User: The target is UPF0250 protein ENQ80_22410 from Gammaproteobacteria, possibly just one domain of it. The binder is a designed miniprotein of 92 residues.
Target sequence: MSGPDESLLEFPTDLPIKVFGRNDSDFRAAVVSIIEKHYGGAYTLAEVESKKAAYVSLTVTVRAESRAQIDAVYRELVAHELILMAL
Starting binder, the first baseline: MSKRFKELAEKAIQMLEKFKNSGPEVVVRLRSYVDEDGKNRIRMSIRIYDEDAEDEEDYDENIFFEADPDAEGGYILDITLTPEGEIYIEEN

Predicted starting complex, target first:
Amino acid sequence: MSGPDESLLEFPTDLPIKVFGRNDSDFRAAVVSIIEKHYGGAYTLAEVESKKAAYVSLTVTVRAESRAQIDAVYRELVAHELILMAL
Amino acid sequence: MSKRFKELAEKAIQMLEKFKNSGPEVVVRLRSYVDEDGKNRIRMSIRIYDEDAEDEEDYDENIFFEADPDAEGGYILDITLTPEGEIYIEEN
């Protein structure tokens, strides 16, 4: 499972990563923990709430330094039980 | 079916597997199309129906992607997780 397959990426680049899960603090903490592990403070986060607020979509824009860094963060996001989808 | 479309379908199925023992009905529709500018696009529509929620639809989102340059429009794939925990796929 891999993230965006963009063979023309030039690094460093700002890359939006969308993640989806339940609208609770555990999901948000899992996302932030994984993102900070791979990117430290080099990210911004925007929230898109669902119509009924039971689920939430977060867009994390990271400053990616390499394809390997992108693949590593996506692998961890996809594996986490609280992260229902990473796009 | 293009590479990007197949990848998105696989991601949808993986998400539905995470829901199997949670009880919601989930429908993911993937639609390939050519937009008004002639660009190949894919729309992913995710609808989650949670029986513990007050309303019939608990989550409804459309996510848009660029498709592969060699993609063809006009494909619709519906991927459904039933309340009984079965996953099935319908091509239209």
What does the site look like?

Advisor: It is a mostly greasy patch of strands edged by polar loops. The target's Phe20, Tyr55, Leu84, Met85 and Leu87 offer hydrophobic surface, while Lys18, Lys51 and Lys52 add positive charge. The binder meets it with its first helix, its second and third strands, and the loop between those strands. Binding effects here are computed from modelled structures, and no experiment has tested them.

User: Residue 63 is in the binder's third strand, where Ile63 lies against the target's Lys18. Evaluate Ile63Pro: better binder, worse binder, or equivalent?

Advisor: Equivalent, by prediction, so the baseline stays. Pro63 leaves Lys18 and rests on the target's Val48 instead. The pose shifts: Asp58 gains a salt bridge with Lys52 and Asp60 a hydrogen bond to Ser50, but Tyr59 and Phe65 lose hydrophobic contacts. These gains and losses may roughly cancel.

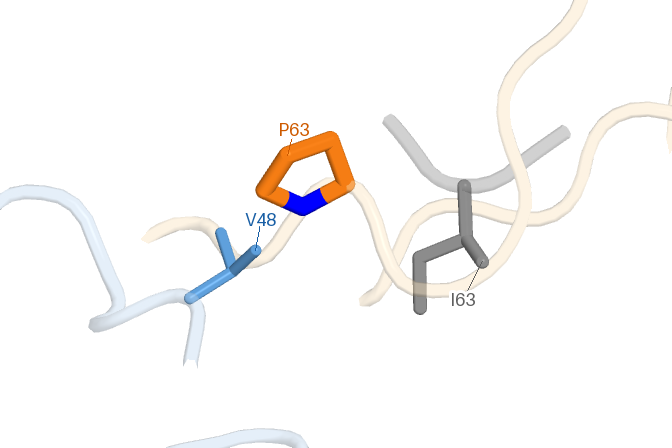
Ile63Pro with the target's Val48, the old binder laid onto the new pose; the old side chain is gray, the new one orange and the target's residues blue. Throughout, dashed lines are the polar contacts of just the one model drawn; the text counts only contacts that most of the models share.

User: Asp55 sits in the loop between strands two and three, just within reach of the target's Lys52. Good or bad for binding: Asp55Trp?

Advisor: Neither good nor bad, the model predicts, and the baseline is unchanged. Trp55 makes no lasting contact with the target. Nearby, Asp50 picks up a salt bridge with Lys52, and Ile46 reaches Met85. A large aromatic ring probably adds little where it finds no hydrophobic partner.

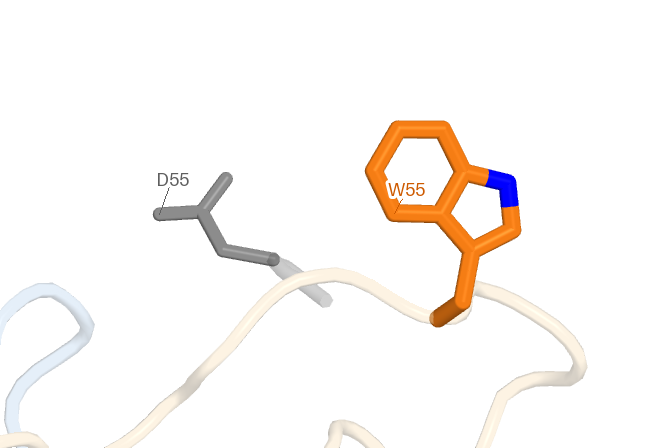
Asp55Trp in the binder's loop, the old binder laid onto the new pose, with no target residue close enough to be drawn.

User: Lys11, on the first helix, hydrogen-bonds to the backbone of the target's Ala86. Assess whether the Lys11Asp variant is likely to gain or lose affinity for the target.

Advisor: Likely neither; predicted affinity holds, and the baseline stays put. Asp11 gives up the hydrogen bond to Ala86 but lies against Met85 and Leu87. That new contact may make up for the lost bond, even though the charge is reversed.

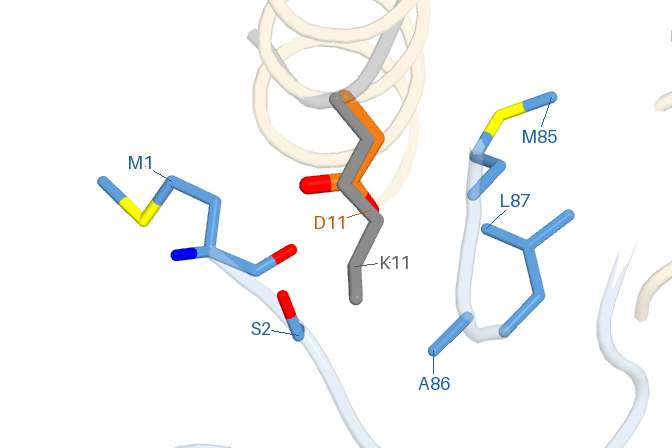
Lys11Asp with the target's Met1, Ser2, Met85, Ala86 and Leu87.

User: Pro24 is in the loop after the first helix and has no steady contact with the target. Does Pro24Lys disrupt the binder's association with the target?

Advisor: No, association is predicted to be promoted, so Pro24Lys is carried forward into the baseline. Lys24 itself only grazes the target's Tyr55. Elsewhere, Lys11 now also touches Met85, and Met44 and Ile63 both reach Leu87, while the binder's Lys18 loses its bond to the backbone of Val78. The added positive charge may help at this edge, but so slight a contact doesn't prove it.

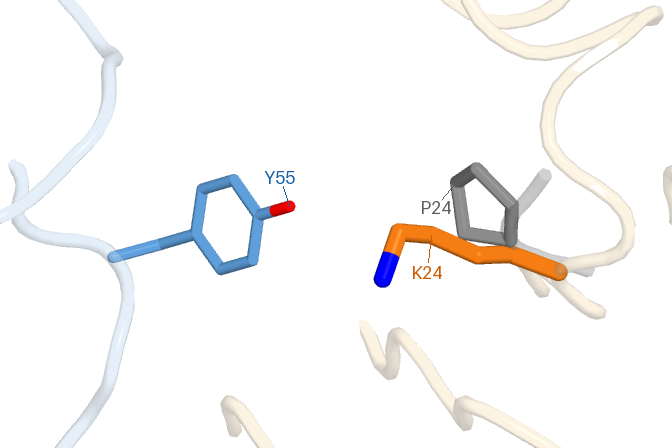
Pro24Lys with the target's Tyr55.

User: Phe65, in the third strand, lies against the target's Lys18 and Leu87. True or false: relative to the baseline, Phe65Val would favor binding to the target.

Advisor: True, and the predicted gain is large; Phe65Val joins Pro24Lys in the baseline. Val65 loses both side-chain contacts, but its backbone now hydrogen-bonds to the target's Lys18. The pose shifts, and the neighboring loop gains polar contacts: Glu57's backbone bonds to Lys51, Asp58 forms a salt bridge with Lys52, and Asp60 bonds to Ser50. Tyr59 lets go of Tyr55, and Ile63 of Leu87. Perhaps the smaller side chain lets the binder settle into this arrangement.

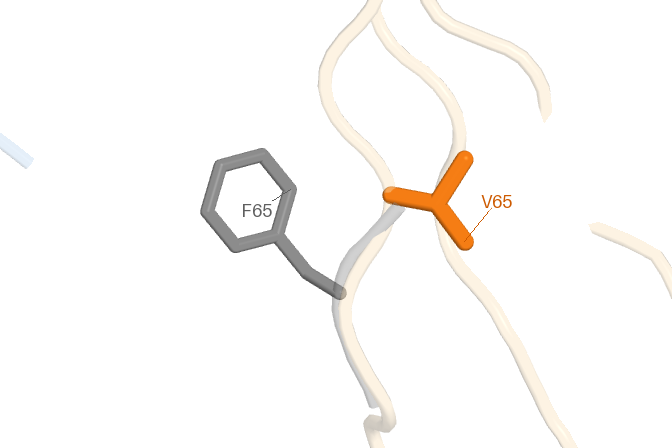
Phe65Val in the third strand, the old binder laid onto the new pose, with no target residue close enough to be drawn.

User: Back to position 24, now a lysine that grazes Tyr55. Would Lys24Phe make the binder better?

Advisor: Probably not; it looks worse in the predictions, and the baseline keeps Lys24. Phe24 touches Tyr55 just as lightly, so its ring gains no real packing. Asn62 picks up hydrogen bonds to Ser57, but Glu61 loses its backbone pairing with Lys51. The loss of lysine's positive charge may matter, which would also fit the result of Pro24Lys.

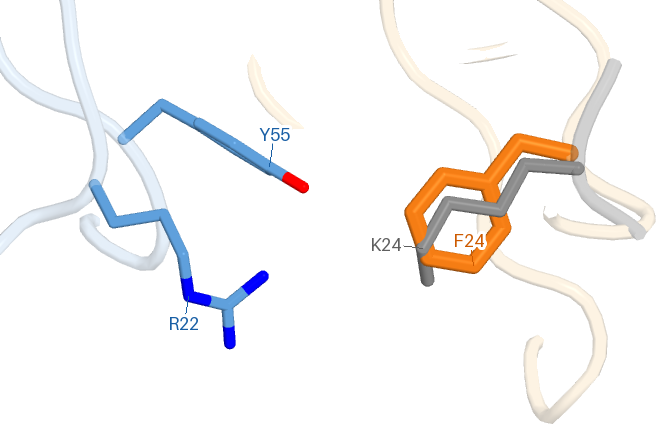
Lys24Phe with the target's Arg22 and Tyr55.

User: Ile48, in the second strand, lies against the target's Phe20 and Tyr55. Evaluate Ile48Val: better binder, worse binder, or equivalent?

Advisor: Equivalent, as modelled, and the baseline doesn't change. Val48 drops Phe20 but still covers Tyr55, while Met44 loses touch with Leu87. Valine is only slightly smaller and just as greasy, which probably explains why so little changes.

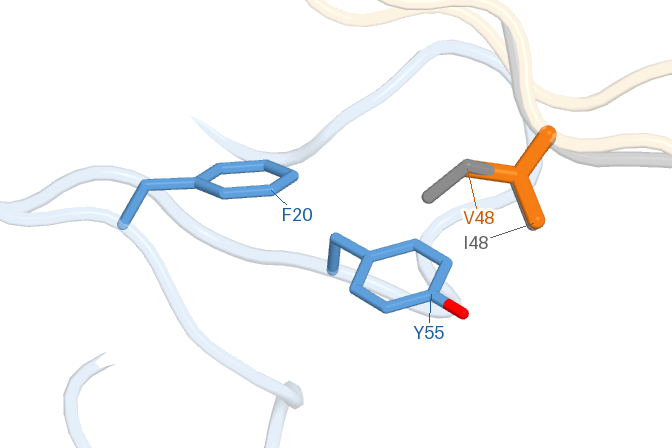
Ile48Val with the target's Phe20 and Tyr55.

User: Arg4, near the start of the first helix, just brushes the target's Leu87. Good or bad for binding: Arg4Pro?

Advisor: Bad, according to the prediction, so the baseline keeps Arg4. Pro4 loses even that light touch, and the pose shifts. The binder's Lys18 loses its bond to the backbone of Leu84, and Asp58 its salt bridge with Lys52. Glu57 trades its backbone bond to Lys51 for contacts with Ala54 and Tyr55. Proline removes a positive charge and stiffens the backbone, and either could contribute.

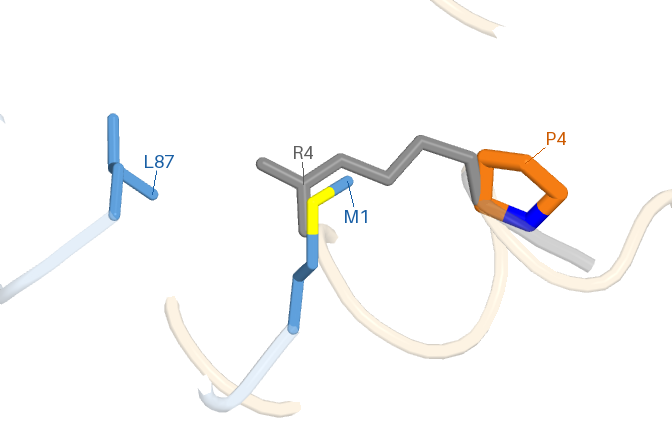
Arg4Pro with the target's Met1 and Leu87.

User: Leu8, one turn further along the helix, also makes a light contact with Leu87. Assess whether the Leu8Ile variant is likely to gain or lose affinity for the target.

Advisor: Likely neither; affinity is expected to hold, and the baseline stays. Ile8 makes the same light contact with Leu87. The two side chains match in size and greasiness, so a near-identical result is unsurprising.

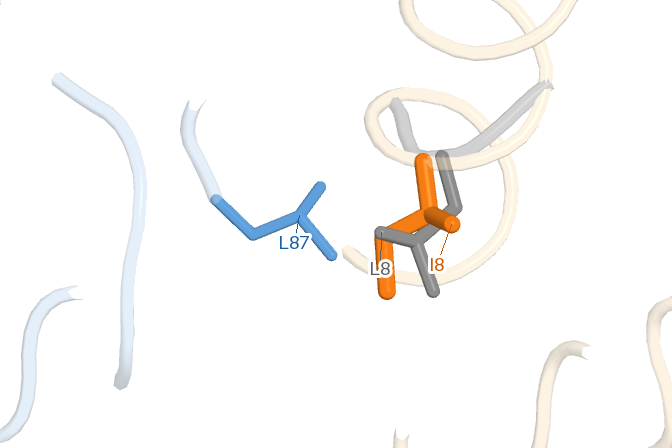
Leu8Ile with the target's Leu87.

User: Return to Ile48, against Phe20 and Tyr55. Does Ile48Ser disrupt the binder's association with the target?

Advisor: Yes, association is predicted to be strongly disrupted, and the baseline keeps Ile48. Ser48 loses Phe20 and hardly meets Tyr55. Met44 also loses Leu87, but that happens with Ile48Val too, so it can't explain the drop alone. The likelier reason is that serine is too small and polar to cover Tyr55, as valine still does.

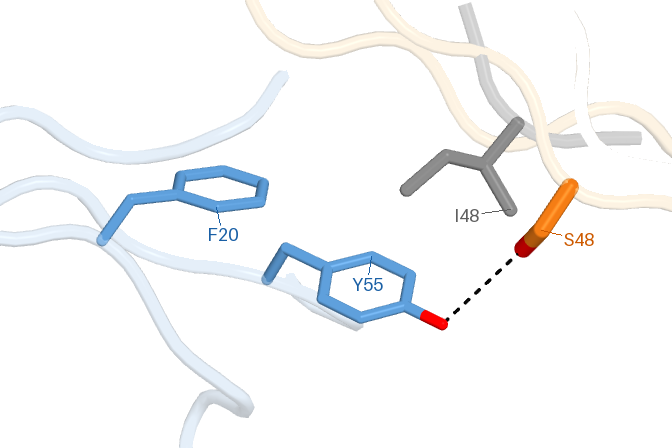
Ile48Ser with the target's Phe20 and Tyr55.

User: In the current baseline, Lys11 lies against Met85 as well as bonding to the backbone of Ala86. True or false: relative to the baseline, Lys11Arg would favor binding to the target.

Advisor: False; it is predicted to disfavor binding, so Lys11 stays. Arg11 keeps the bond to Ala86 but loses the contact with Met85. Lys11Asp does the reverse and holds level, though against an earlier baseline. Together they suggest that covering Met85 matters more here than the hydrogen bond.

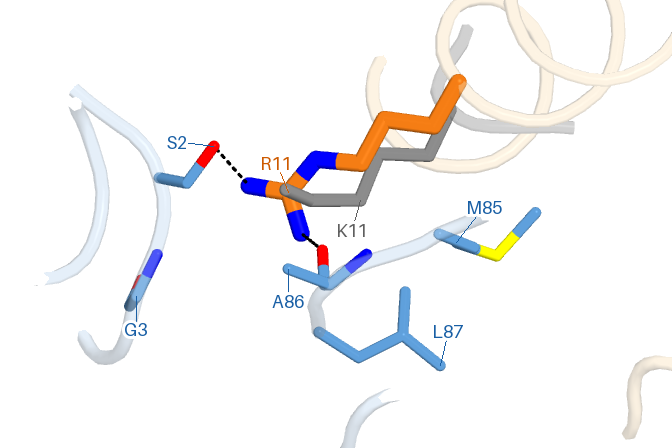
Lys11Arg with the target's Ser2, Gly3, Met85, Ala86 and Leu87.

User: Phe64, in the third strand, touches the target's Phe20, Ser57, Met85 and Leu87. Would Phe64Asn make the binder better?

Advisor: Probably not; it looks worse in the model, and the baseline keeps Phe64. Asn64 has no steady contact with the target, so all that packing disappears. The pose shifts too, and Glu57, Asp58 and Asp60 lose their polar contacts with Lys51, Lys52 and Ser50. A small polar side chain is probably a poor replacement for an aromatic ring on this greasy surface.

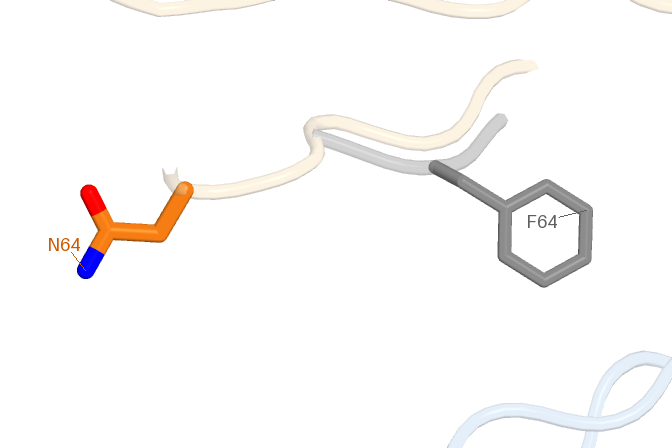
Phe64Asn in the third strand, the old binder laid onto the new pose, with no target residue close enough to be drawn.

User: Lys3, by the start of the first helix, has no steady contact with the target. Evaluate Lys3Tyr: better binder, worse binder, or equivalent?

Advisor: Worse binder, by prediction; the baseline is kept. Tyr3 does gain a contact with Leu87, and Met1 of the binder reaches the target's Tyr74. But the pose shifts, and the same three polar contacts from Glu57, Asp58 and Asp60 vanish. The new aromatic contact probably doesn't repay that loss.

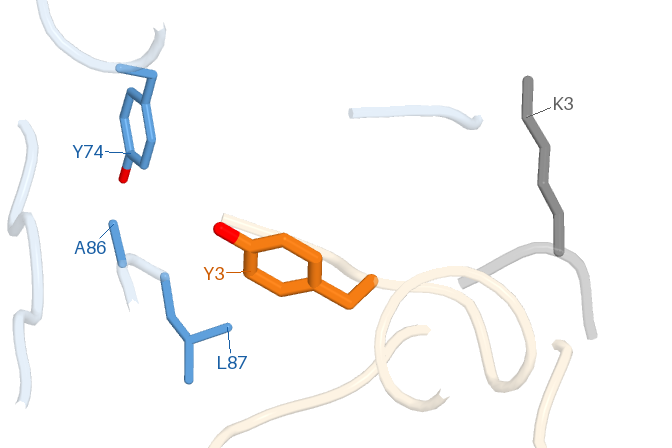
Lys3Tyr with the target's Tyr74, Ala86 and Leu87, the old binder laid onto the new pose.

User: Ile63 no longer has a steady contact with the target in this baseline. Good or bad for binding: Ile63Thr?

Advisor: Good, the prediction says, and Ile63Thr is carried forward alongside Pro24Lys and Phe65Val. Thr63 has no steady contact either, and nothing else at the interface visibly changes, so the contacts don't explain the gain.

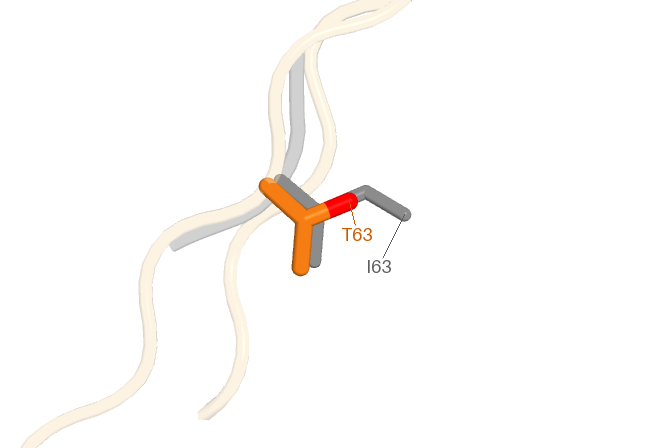
Ile63Thr in the third strand, with no target residue close enough to be drawn.

User: Glu91 is in the binder's last strand, out of contact with the target. Assess whether the Glu91Leu variant is likely to gain or lose affinity for the target.

Advisor: Likely neither; the computed affinity holds, and the baseline stays. Leu91 doesn't meet the target either, so trading a charge for a greasy side chain probably has little to act on.

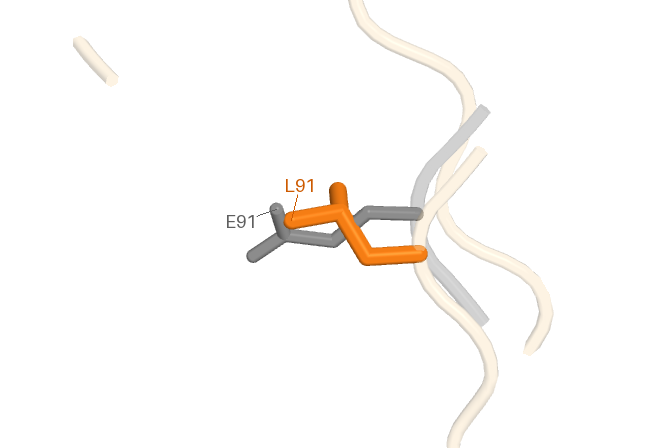
Glu91Leu in the last strand, with no target residue close enough to be drawn.

User: Glu61, in the third strand, pairs backbone to backbone with the target's Lys51. Does Glu61Ser disrupt the binder's association with the target?

Advisor: No, association is predicted to be unaffected, and the baseline remains. Ser61 keeps the backbone pairing, which doesn't depend on the side chain. Met44 loses its contact with Leu87, without a visible penalty.

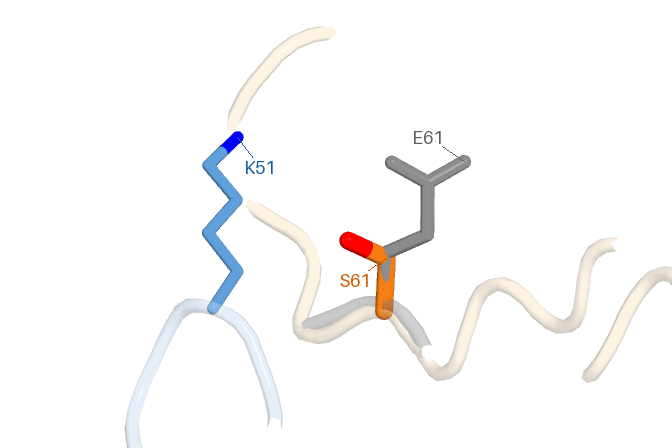
Glu61Ser with the target's Lys51.

User: The binder's Lys18, on the first helix, bonds to the backbone of Ile83 and lies against Leu84. True or false: relative to the baseline, Lys18Ala would favor binding to the target.

Advisor: False; binding is predicted to be unaffected, and the baseline keeps Lys18. Ala18 loses both contacts, yet the prediction holds level. They may add little here, or other contacts may compensate.

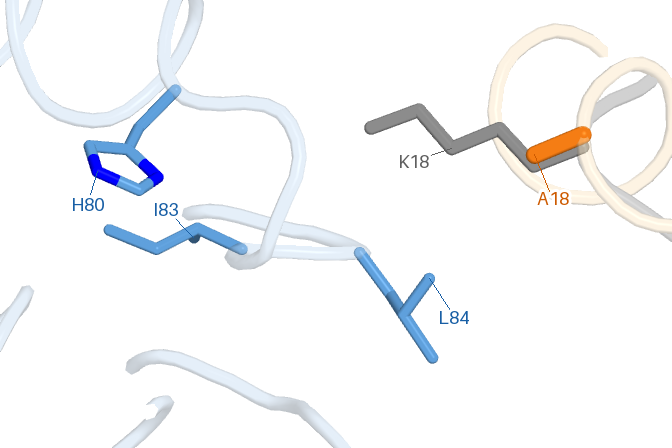
Lys18Ala with the target's His80, Ile83 and Leu84.

User: Which design comes out on top, then?

Advisor: The baseline carrying Pro24Lys, Phe65Val and Ile63Thr, predicted to bind far better than the starting design.
Best design: MSKRFKELAEKAIQMLEKFKNSGKEVVVRLRSYVDEDGKNRIRMSIRIYDEDAEDEEDYDENTFVEADPDAEGGYILDITLTPEGEIYIEEN

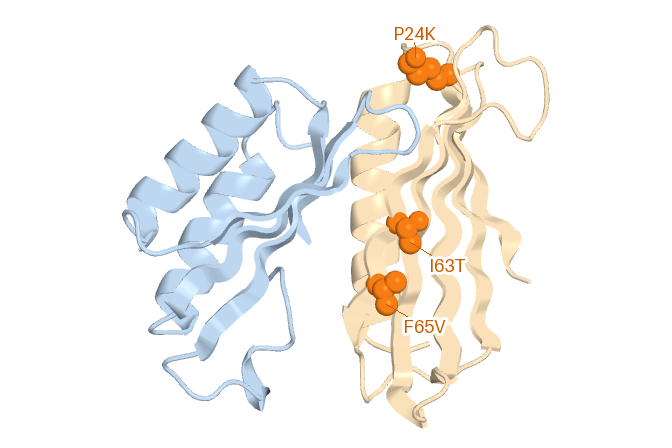
The whole complex, target pale blue and binder pale orange, with the side chains at positions 24, 63 and 65 that differ from the start shown as orange spheres.

User: What does this target want from a binder?

Advisor: The predictions favor a greasy center with a polar rim. At position 48, keep a branched hydrophobic side chain that covers Tyr55: isoleucine and valine look equal, serine much worse. At 64, keep phenylalanine over asparagine. Met15 and Phe19 also lie on the hydrophobic patch, though no swap tests them.

At position 11, favor a side chain that covers Met85; lysine does this and also bonds to Ala86. At 65, valine looks far better than phenylalanine, so more bulk is not always better. At 24, lysine is favored over both proline and phenylalanine. Threonine is favored over isoleucine at 63, for reasons that remain unclear.

On the rim, Asp58 and Asp60 suit the target's lysine-bearing loop. Their contacts disappear in some weaker variants, but always along with other changes, so their own share is uncertain. Positions 8, 18, 61 and 91 tolerate the swaps tried. The predictions advise against proline at 4, tyrosine at 3, and small polar residues where the binder covers Phe20 and Tyr55.